The target is the ferredoxin subunit of a non-heme iron oxygenase from Alphaproteobacteria.

Target sequence: MAQIEGAFQRVARADELAEGAQRLIEVAGQRLLLCRSEGQVFAVQNRCTHDHEQLAGGVVRKCTIVCPYHGARFSLKTGAPFGPPAFEPLDTFPVREIDGHIEVGTAPTGR

Starting nanobody, numbered sequentially along the chain: DVQLVESGGGLVQAGGSLGLSCAASGTISDDYFAGWYRQAPGKQREMVATSFDDDLPIYADSAKGRFTISRDNAKNTVYLQMNSLKPEDTAVYYCNYLVFLSDDYAGNYWGQGTQVTVSS

Backbone model:
């Protein structure tokens, strides 16, 4: 019997998140950053794994987010860092678009 | 494939200036992040400055107000102008290009490094 994955929470209208835009959201008590890049929506932890500052306000381009404080770079698709100054990945969260809204899973991808 | 060549390093007195350049060889798209990193002996490599398309660059706190990154896409070259240099800026400086080659693959290229030494 398969494990039941976490529930999804509606967090935004799809038309409110433009290409390259980001939005802070709260899902099950967790501060996450919602990003649109190349037409896709991603949800990642808002805390940079290098300096523990917020990722909000960083650059979102080519499915990559860049921390505004020290330039740590992460894949939005996998959370993986692209080397210095970060070496630890971000948690990523499942995202779906349903009925013109964005919904985010309450548990990290791969947990 | 992409090869990066840094130049412009050297010995300079405190308070002086140096300009670094990093030329990328080979065919690359204009879809890349470029940046400068440095590593002092016994330290980990740290970001100095990162340049993105038309977005404002990001600088390390230690570089703000003193260093300026710029790019010339026609020459596939990124520059770092370093002013008001201090002995603690002494390090090997590396350029980095993160080049988006396809939807699922980005090439992460590093130069061999150029030594900057700032004497007191």
């Amino acid at each position: 019997m398969a494990q039941i994955e976490g529930a999804f929470q509606r967090v935004a209208r799809a038309d409110e998140l433009a290409e390259g835009a980001q939005r802070l959201i709260e899902v099950a008590g967790q501060r996450l950053l919602l990003c649109r890049s190349e037409g896709q929506v991603f949800a990642v932890q808002n805390r940079c794994t290098h300096d523990h500052e917020q990722l909000a306000g960083g650059v979102v381009r080519k499915c990559t987010i860049v921390c505004p404080y020290h330039g740590a770079r992460f894949s939005l698709k996998t959370g993986a860092p692209f080397g210095p100054p970060a070496f630890e990945p971000l948690d990523t969260f499942p995202v779906r678009e349903i009925d013109g809204h964005i919904e985010v899973g309450t548990a990290p991808t791969g947990r | 494939d992409v090869q990066l060549v840094e130049s412009g390093g050297g010995l300079v007195q405190a308070g002086g200036s140096l300009g670094l350049s990093c030329a990328a060889s080979g065919t690359i798209s204009d879809d890349y992040f470029a940046g400068w990193y440095r590593q002092a002996p016994g330290k980990q490599r740290e970001m100095v400055a990162t340049s993105f398309d038309d977005d404002l660059p990001i600088y390390a706190d230690s570089a703000k107000g003193r260093f300026t990154i710029s790019r010339d896409n026609a020459k596939n070259t990124v520059y770092l102008q370093m002013n008001s240099l201090k002995p603690e800026d002494t390090a090997v400086y590396y350029c980095n290009y993160l080049v988006f080659l396809s939807d699922d693959y980005a090439g992460n290229y590093w130069g061999q490094g150029t030594q900057v030494t700032v004497s007191s």

All structures and effects on binding here are a prediction model's best guesses, not measurements.

The first edit, L98->Y in the binder's CDR3, is expected to weaken binding. L98 lies against target R73 and F82, and with tyrosine the model cannot place the binder reliably. The ring may be too bulky for that spot.

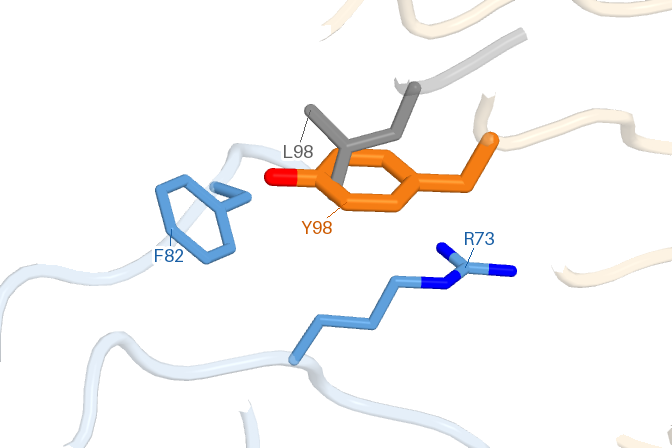
L98->Y beside target R73 and F82, with the old side chain gray, the new one orange and the target's residues blue. Only one of the repeated predictions is pictured each time, with dashes for its possible hydrogen bonds; the discussion ignores those that don't recur across predictions.

Against the parent sequence, still the starting one, F33->K is predicted to make a much poorer binder. This CDR1 ring covers target R61, T64 and V66, and lysine leaves the pose uncertain. Presumably the patch needs a broad nonpolar face.

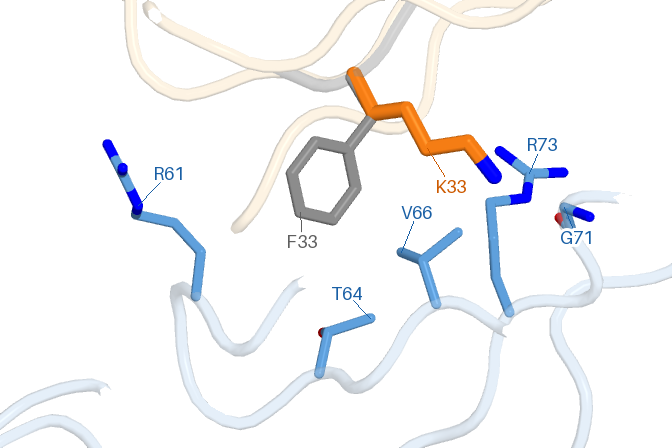
F33->K, laid onto the earlier design's pose, with target R61, T64 and V66.

With D31->E and L98->Y together, predicted binding worsens. D31 forms a salt bridge from CDR1 to target K62, but there is no trustworthy pose to show whether glutamate keeps it. L98->Y does similar harm alone, so we learn little about position 31.

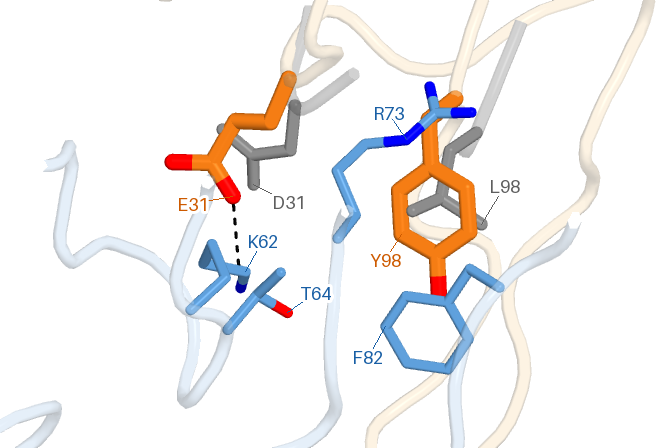
D31->E and L98->Y with target K62, T64, R73 and F82.

If the binder acquires V99->L and N108->D in CDR3, the modelled complex is more stable. Position 99 has no consistent contact either way. Position 108 trades a hydrogen bond to the backbone of target F82 for a salt bridge with target R73. Binder F33, F52 and F100 also gain contacts, while D31 loses its bridge. The new charge pair is the likeliest cause, though the edits are not separated. Both enter the parent sequence.

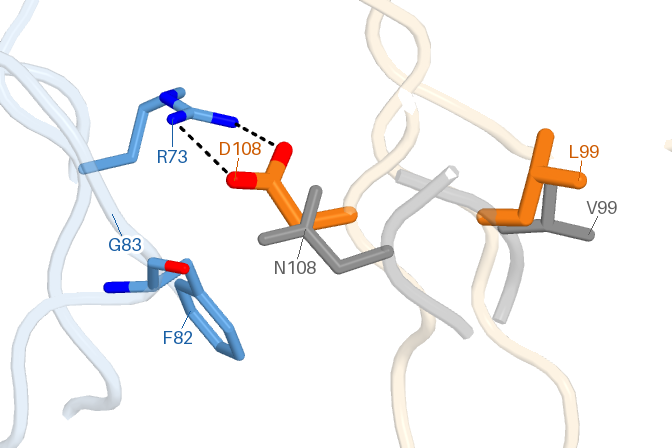
V99->L and N108->D with target R73, F82 and G83.

I58->V with L98->D is expected to weaken binding severely. I58 in CDR2 touches target V59, L98 rests on target F82, and the new design has no dependable pose. Both edits remove nonpolar surface, and aspartate may be costly to bury against a ring.

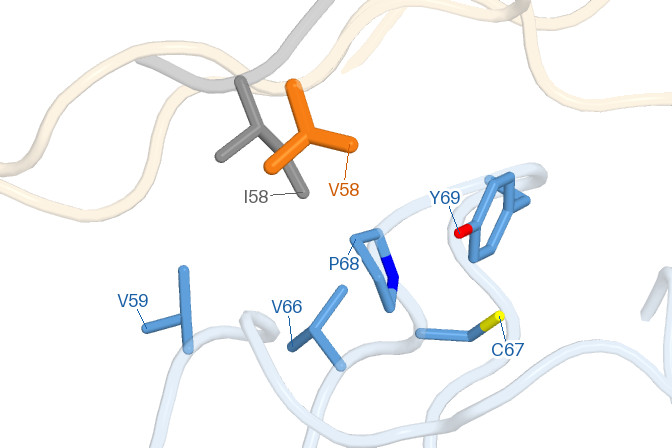
I58->V with target V59, V66 and P68.

Pairing I58->V with F100->P is predicted to give a poorer binder than the parent sequence. V58 keeps target V59 and adds P68, while proline in CDR3 keeps target K62 but gives up T64. Some contacts appear elsewhere, but binder D103 and W110 lose target K77 and P84. Proline may distort the loop, although valine could share the blame.

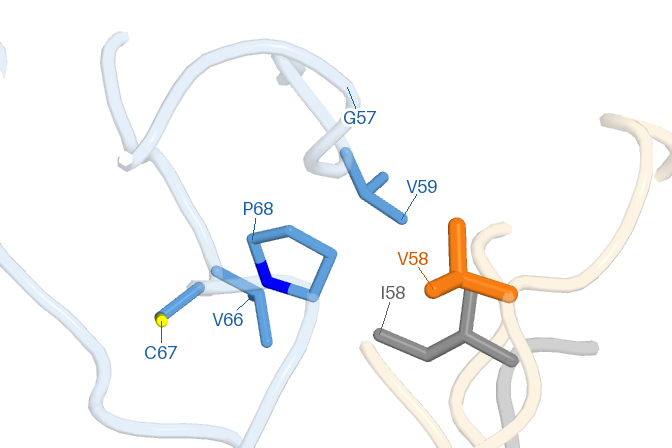
I58->V with target V59, V66 and P68.

Predicted binding improves with I58->L alone. Where isoleucine meets only target V59, leucine reaches V59, V66 and P68. The two are the same size, so branching farther from the backbone probably fits this nonpolar patch better. L58 joins the parent sequence.

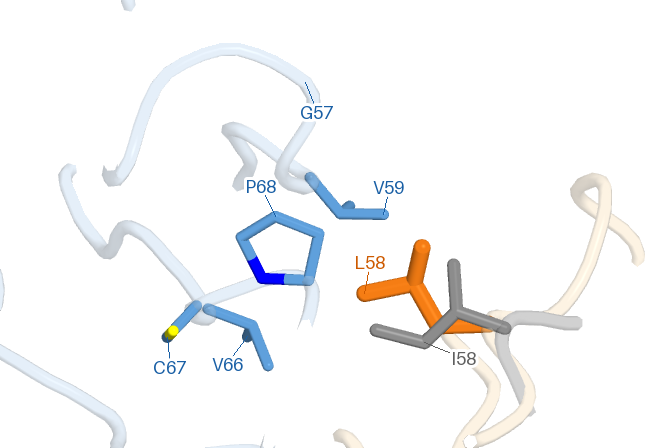
I58->L with target V59, V66 and P68.

With D31->F and N96->S, the complex should be far less stable in the model. D31 touches target K62, whereas phenylalanine finds no lasting partner. In CDR3, S96 keeps asparagine's hydrogen bond to target R73, but the pose shifts, and framework Y37 and M47 lose contacts with target G71 and H70. Perhaps the shorter serine pulls the binder out of register, but either edit could be responsible.

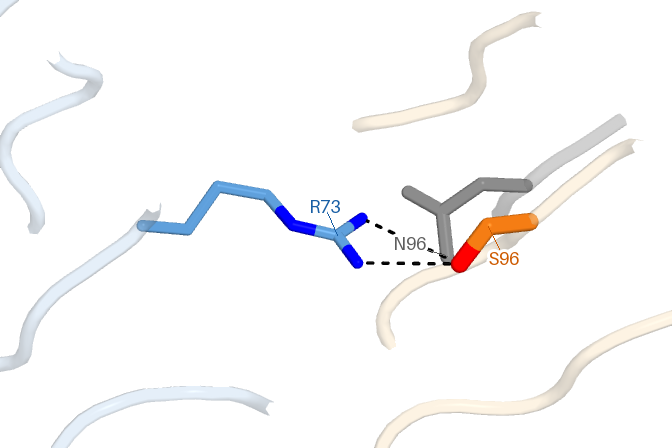
N96->S with target R73.

D108->E is expected to weaken binding sharply. The salt bridge to target R73 survives, but the contact with target F82 goes, as do framework contacts from Y37, Q44 and M47 to target G71, H50 and H70. One extra methylene apparently preserves the charge pair at the expense of how the binder sits.

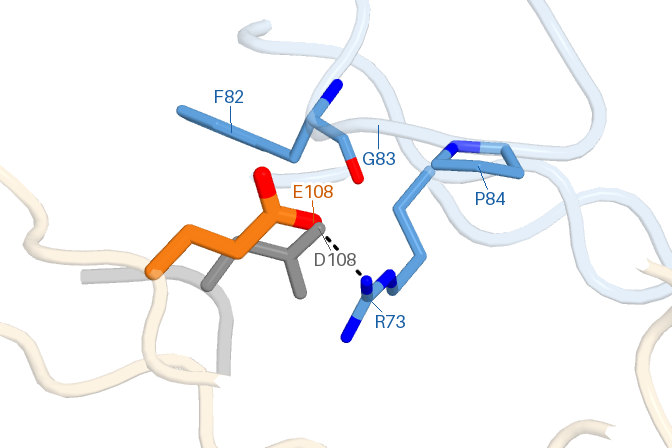
D108->E with target R73, F82, G83 and P84.

Relative to the parent sequence, F33->Y is predicted to make a poorer binder. Tyrosine keeps target V59, R61, T64 and V66 and adds hydrogen bonds to the backbone of R61 and T64, while binder L98 loses target R73. The contacts do not readily explain this; the bonds may not repay stripping water from the hydroxyl.

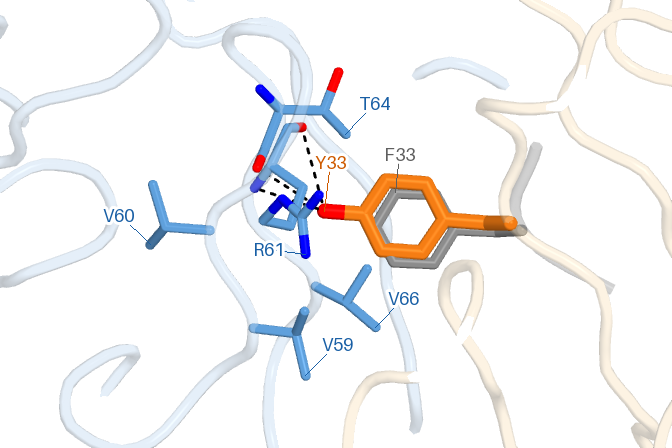
F33->Y with target V59, R61, T64 and V66.

Predicted binding holds about level with S29->P in CDR1 and G107->E in CDR3. Neither position engages the target consistently, before or after, which fits the outcome, although binder F33 and F100 lose target R61 and T64. The parent sequence stays as it is.

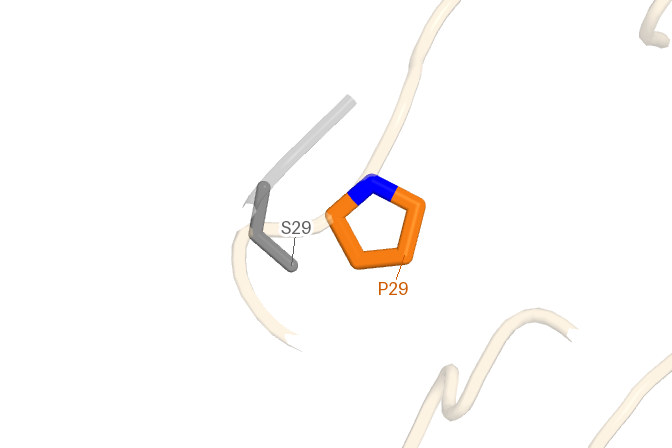
S29->P, with no target residue close enough to draw.

Given F52->L and D104->I, the computed complex is much less stable. F52 in CDR2 lies along target R61 and K62, whereas leucine meets only V59, which binder F33 then loses. Binder D53 gains a salt bridge to target R61. Position 104 only grazes target K77 in either form, so I suspect the missing ring, without being able to isolate it.

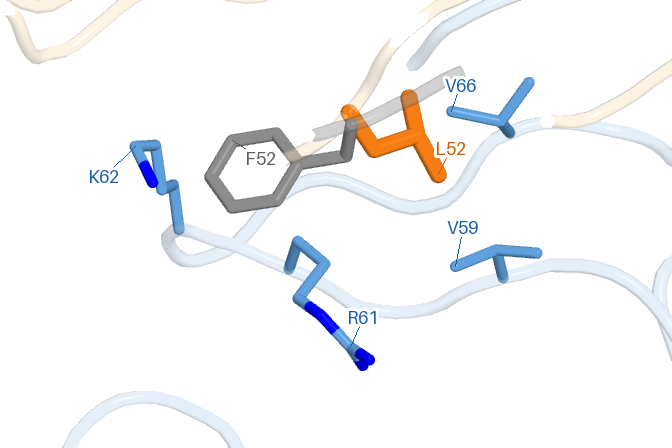
F52->L with target V59, R61, K62 and V66.

S29->P with P57->S is expected to improve binding. Neither site holds a contact before or after, but binder F52 moves from target K62 onto V59 and V66, F33 exchanges V59 for K62, and L98 loses target R73. The effect looks indirect. Since S29->P changes little in its earlier pairing, freeing the CDR2 backbone at 57 may matter, but that is unproven. Both edits pass into the parent sequence.

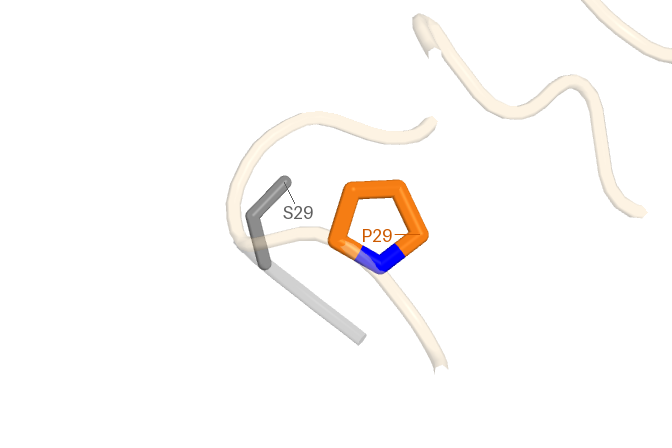
S29->P, with no target residue near enough to be shown.

D108->Y is predicted to leave a poorer binder than the new parent sequence. Tyrosine settles against target F82 and G83 but gives up the salt bridge to R73. The added packing seems not to replace a well-placed charge.

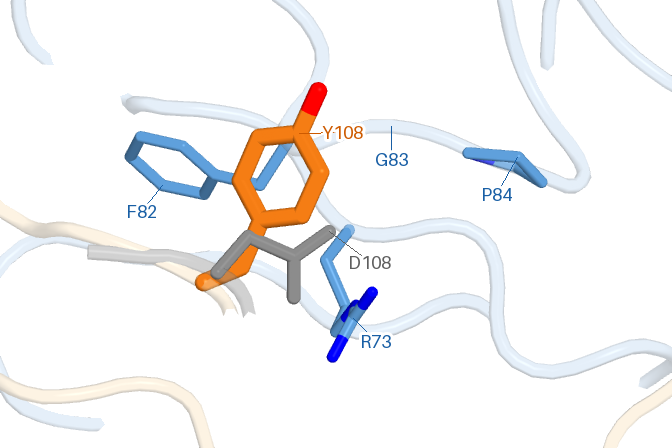
D108->Y with target R73, F82 and G83.

Predicted binding worsens greatly with F33->E and L98->D. F33 spans target R61, K62, T64 and V66, L98 meets target F82, and with both acidic no convincing pose emerges. Despite the basic residues nearby, these sites probably need nonpolar cover more than complementary charge.

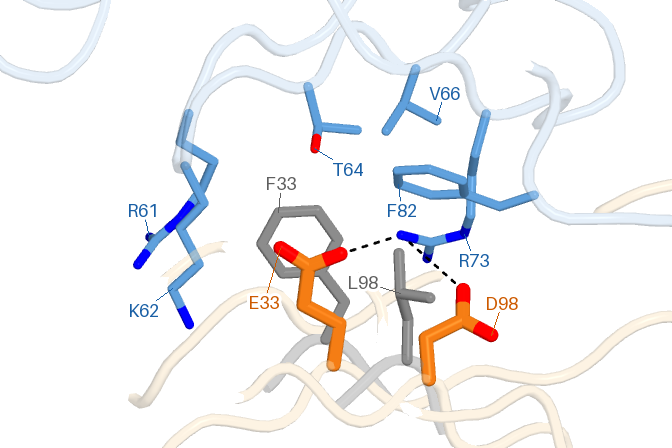
F33->E and L98->D with target R61, K62, T64, V66, R73 and F82.

Should the binder take on D31->R and L98->E, the modelled complex becomes far less stable. R31 finds a salt bridge to target E38, but puts a positive charge beside K62, where aspartate had paired. E98 keeps target F82 and bridges to R73, while binder F33 loses target V66. Repulsion at 31, a buried acid at 98, or both may outweigh the new bridges.

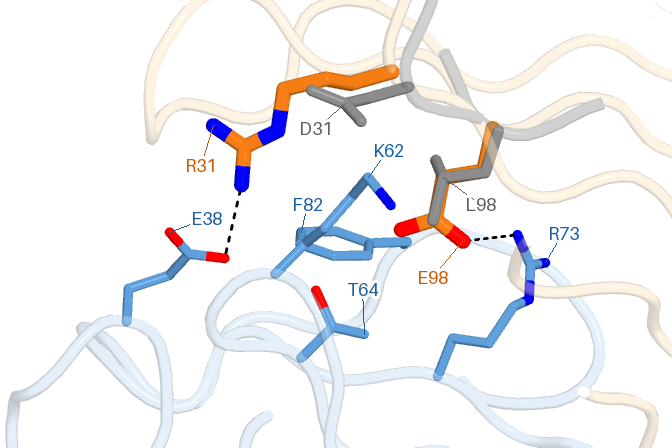
D31->R and L98->E with target E38, K62, R73 and F82.

F100->T is expected to weaken binding. Threonine still touches target K62, and binder L98 regains target R73, so no lost partner explains it. A small polar side chain probably covers the lysine's aliphatic stem less well than a ring.

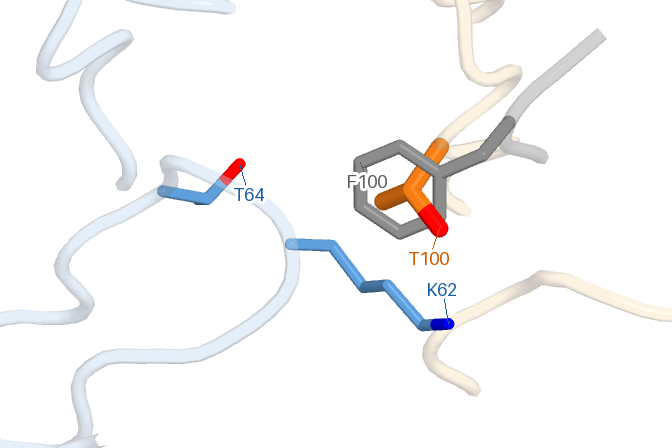
F100->T with target K62 and T64.

Against the parent sequence, F52->P is predicted to make a far poorer binder. Proline keeps target V59 and gains a backbone hydrogen bond to R61, but loses V66. Binder D31 picks up a bridge to target R61, while Y37 loses its hydrogen bond to target R73. As with leucine, the loss of the ring is a plausible cause, here compounded by a constrained backbone.

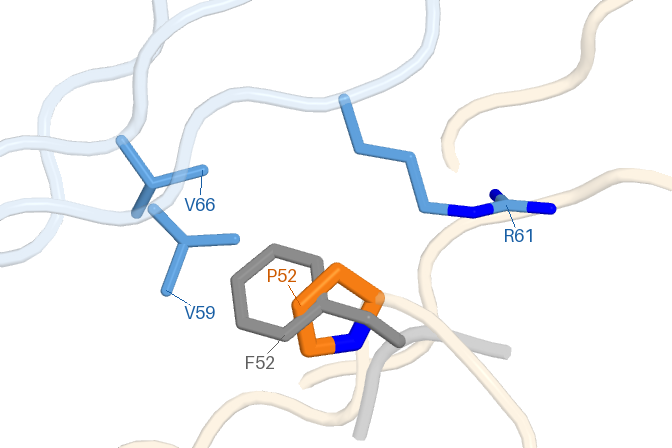
F52->P with target V59, R61 and V66.

With A106->W in CDR3, predicted binding is essentially unchanged. Alanine and tryptophan both touch target F82, and the larger side chain finds no further partner, so the site seems to tolerate bulk without rewarding it. The parent sequence keeps alanine.

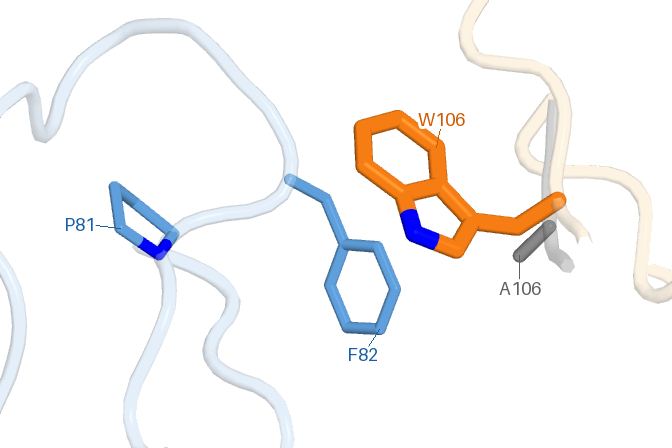
A106->W with target P81 and F82.

The best design overall carries S29->P, P57->S, I58->L, V99->L and N108->D. It is predicted to bind far better than the starting nanobody, and its interface is modelled with confidence.

Final sequence: DVQLVESGGGLVQAGGSLGLSCAASGTIPDDYFAGWYRQAPGKQREMVATSFDDDLSLYADSAKGRFTISRDNAKNTVYLQMNSLKPEDTAVYYCNYLLFLSDDYAGDYWGQGTQVTVSS

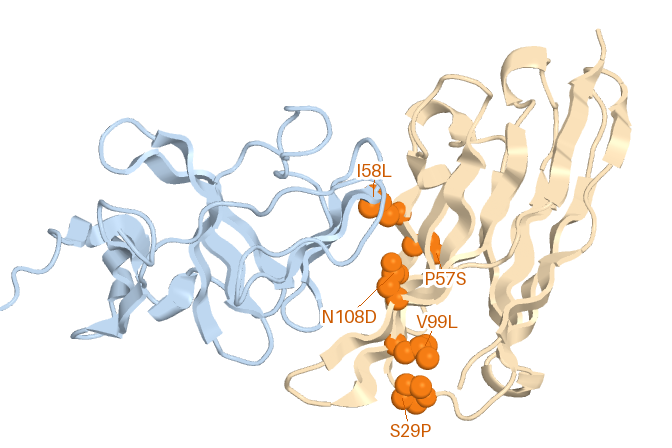
The whole final complex, with the target pale blue, the binder pale orange and the side chains that differ from the start as orange spheres.

What the predictions favor on this target is close nonpolar packing flanked by precisely placed acids. The surface formed by target V59, R61, K62, T64, V66 and P68 suits phenylalanines at binder positions 33, 52 and 100, with leucine at 58. Target F82 is best served by leucine at 98, and alanine is enough at 106. Target R73 prefers the short aspartate at 108, alongside hydrogen bonds from binder N96 and Y37. Binder D31 and D53 pair with target K62 and R61, and framework Q44, M47 and W110 hold target H50, H70 and P84, though most of these are never varied.

The predictions argue against charges at binder positions 33 and 98, tyrosine at 33, 98 or 108, smaller side chains at 52 and 100, and a longer acid at 108. Designs that remove the acid at 31 also fare badly, though always alongside another edit. A new hydrogen bond or salt bridge is no guarantee of a predicted gain, especially when it disturbs existing contacts, and loop positions that never settle against the target may still help by shaping how their neighbors sit.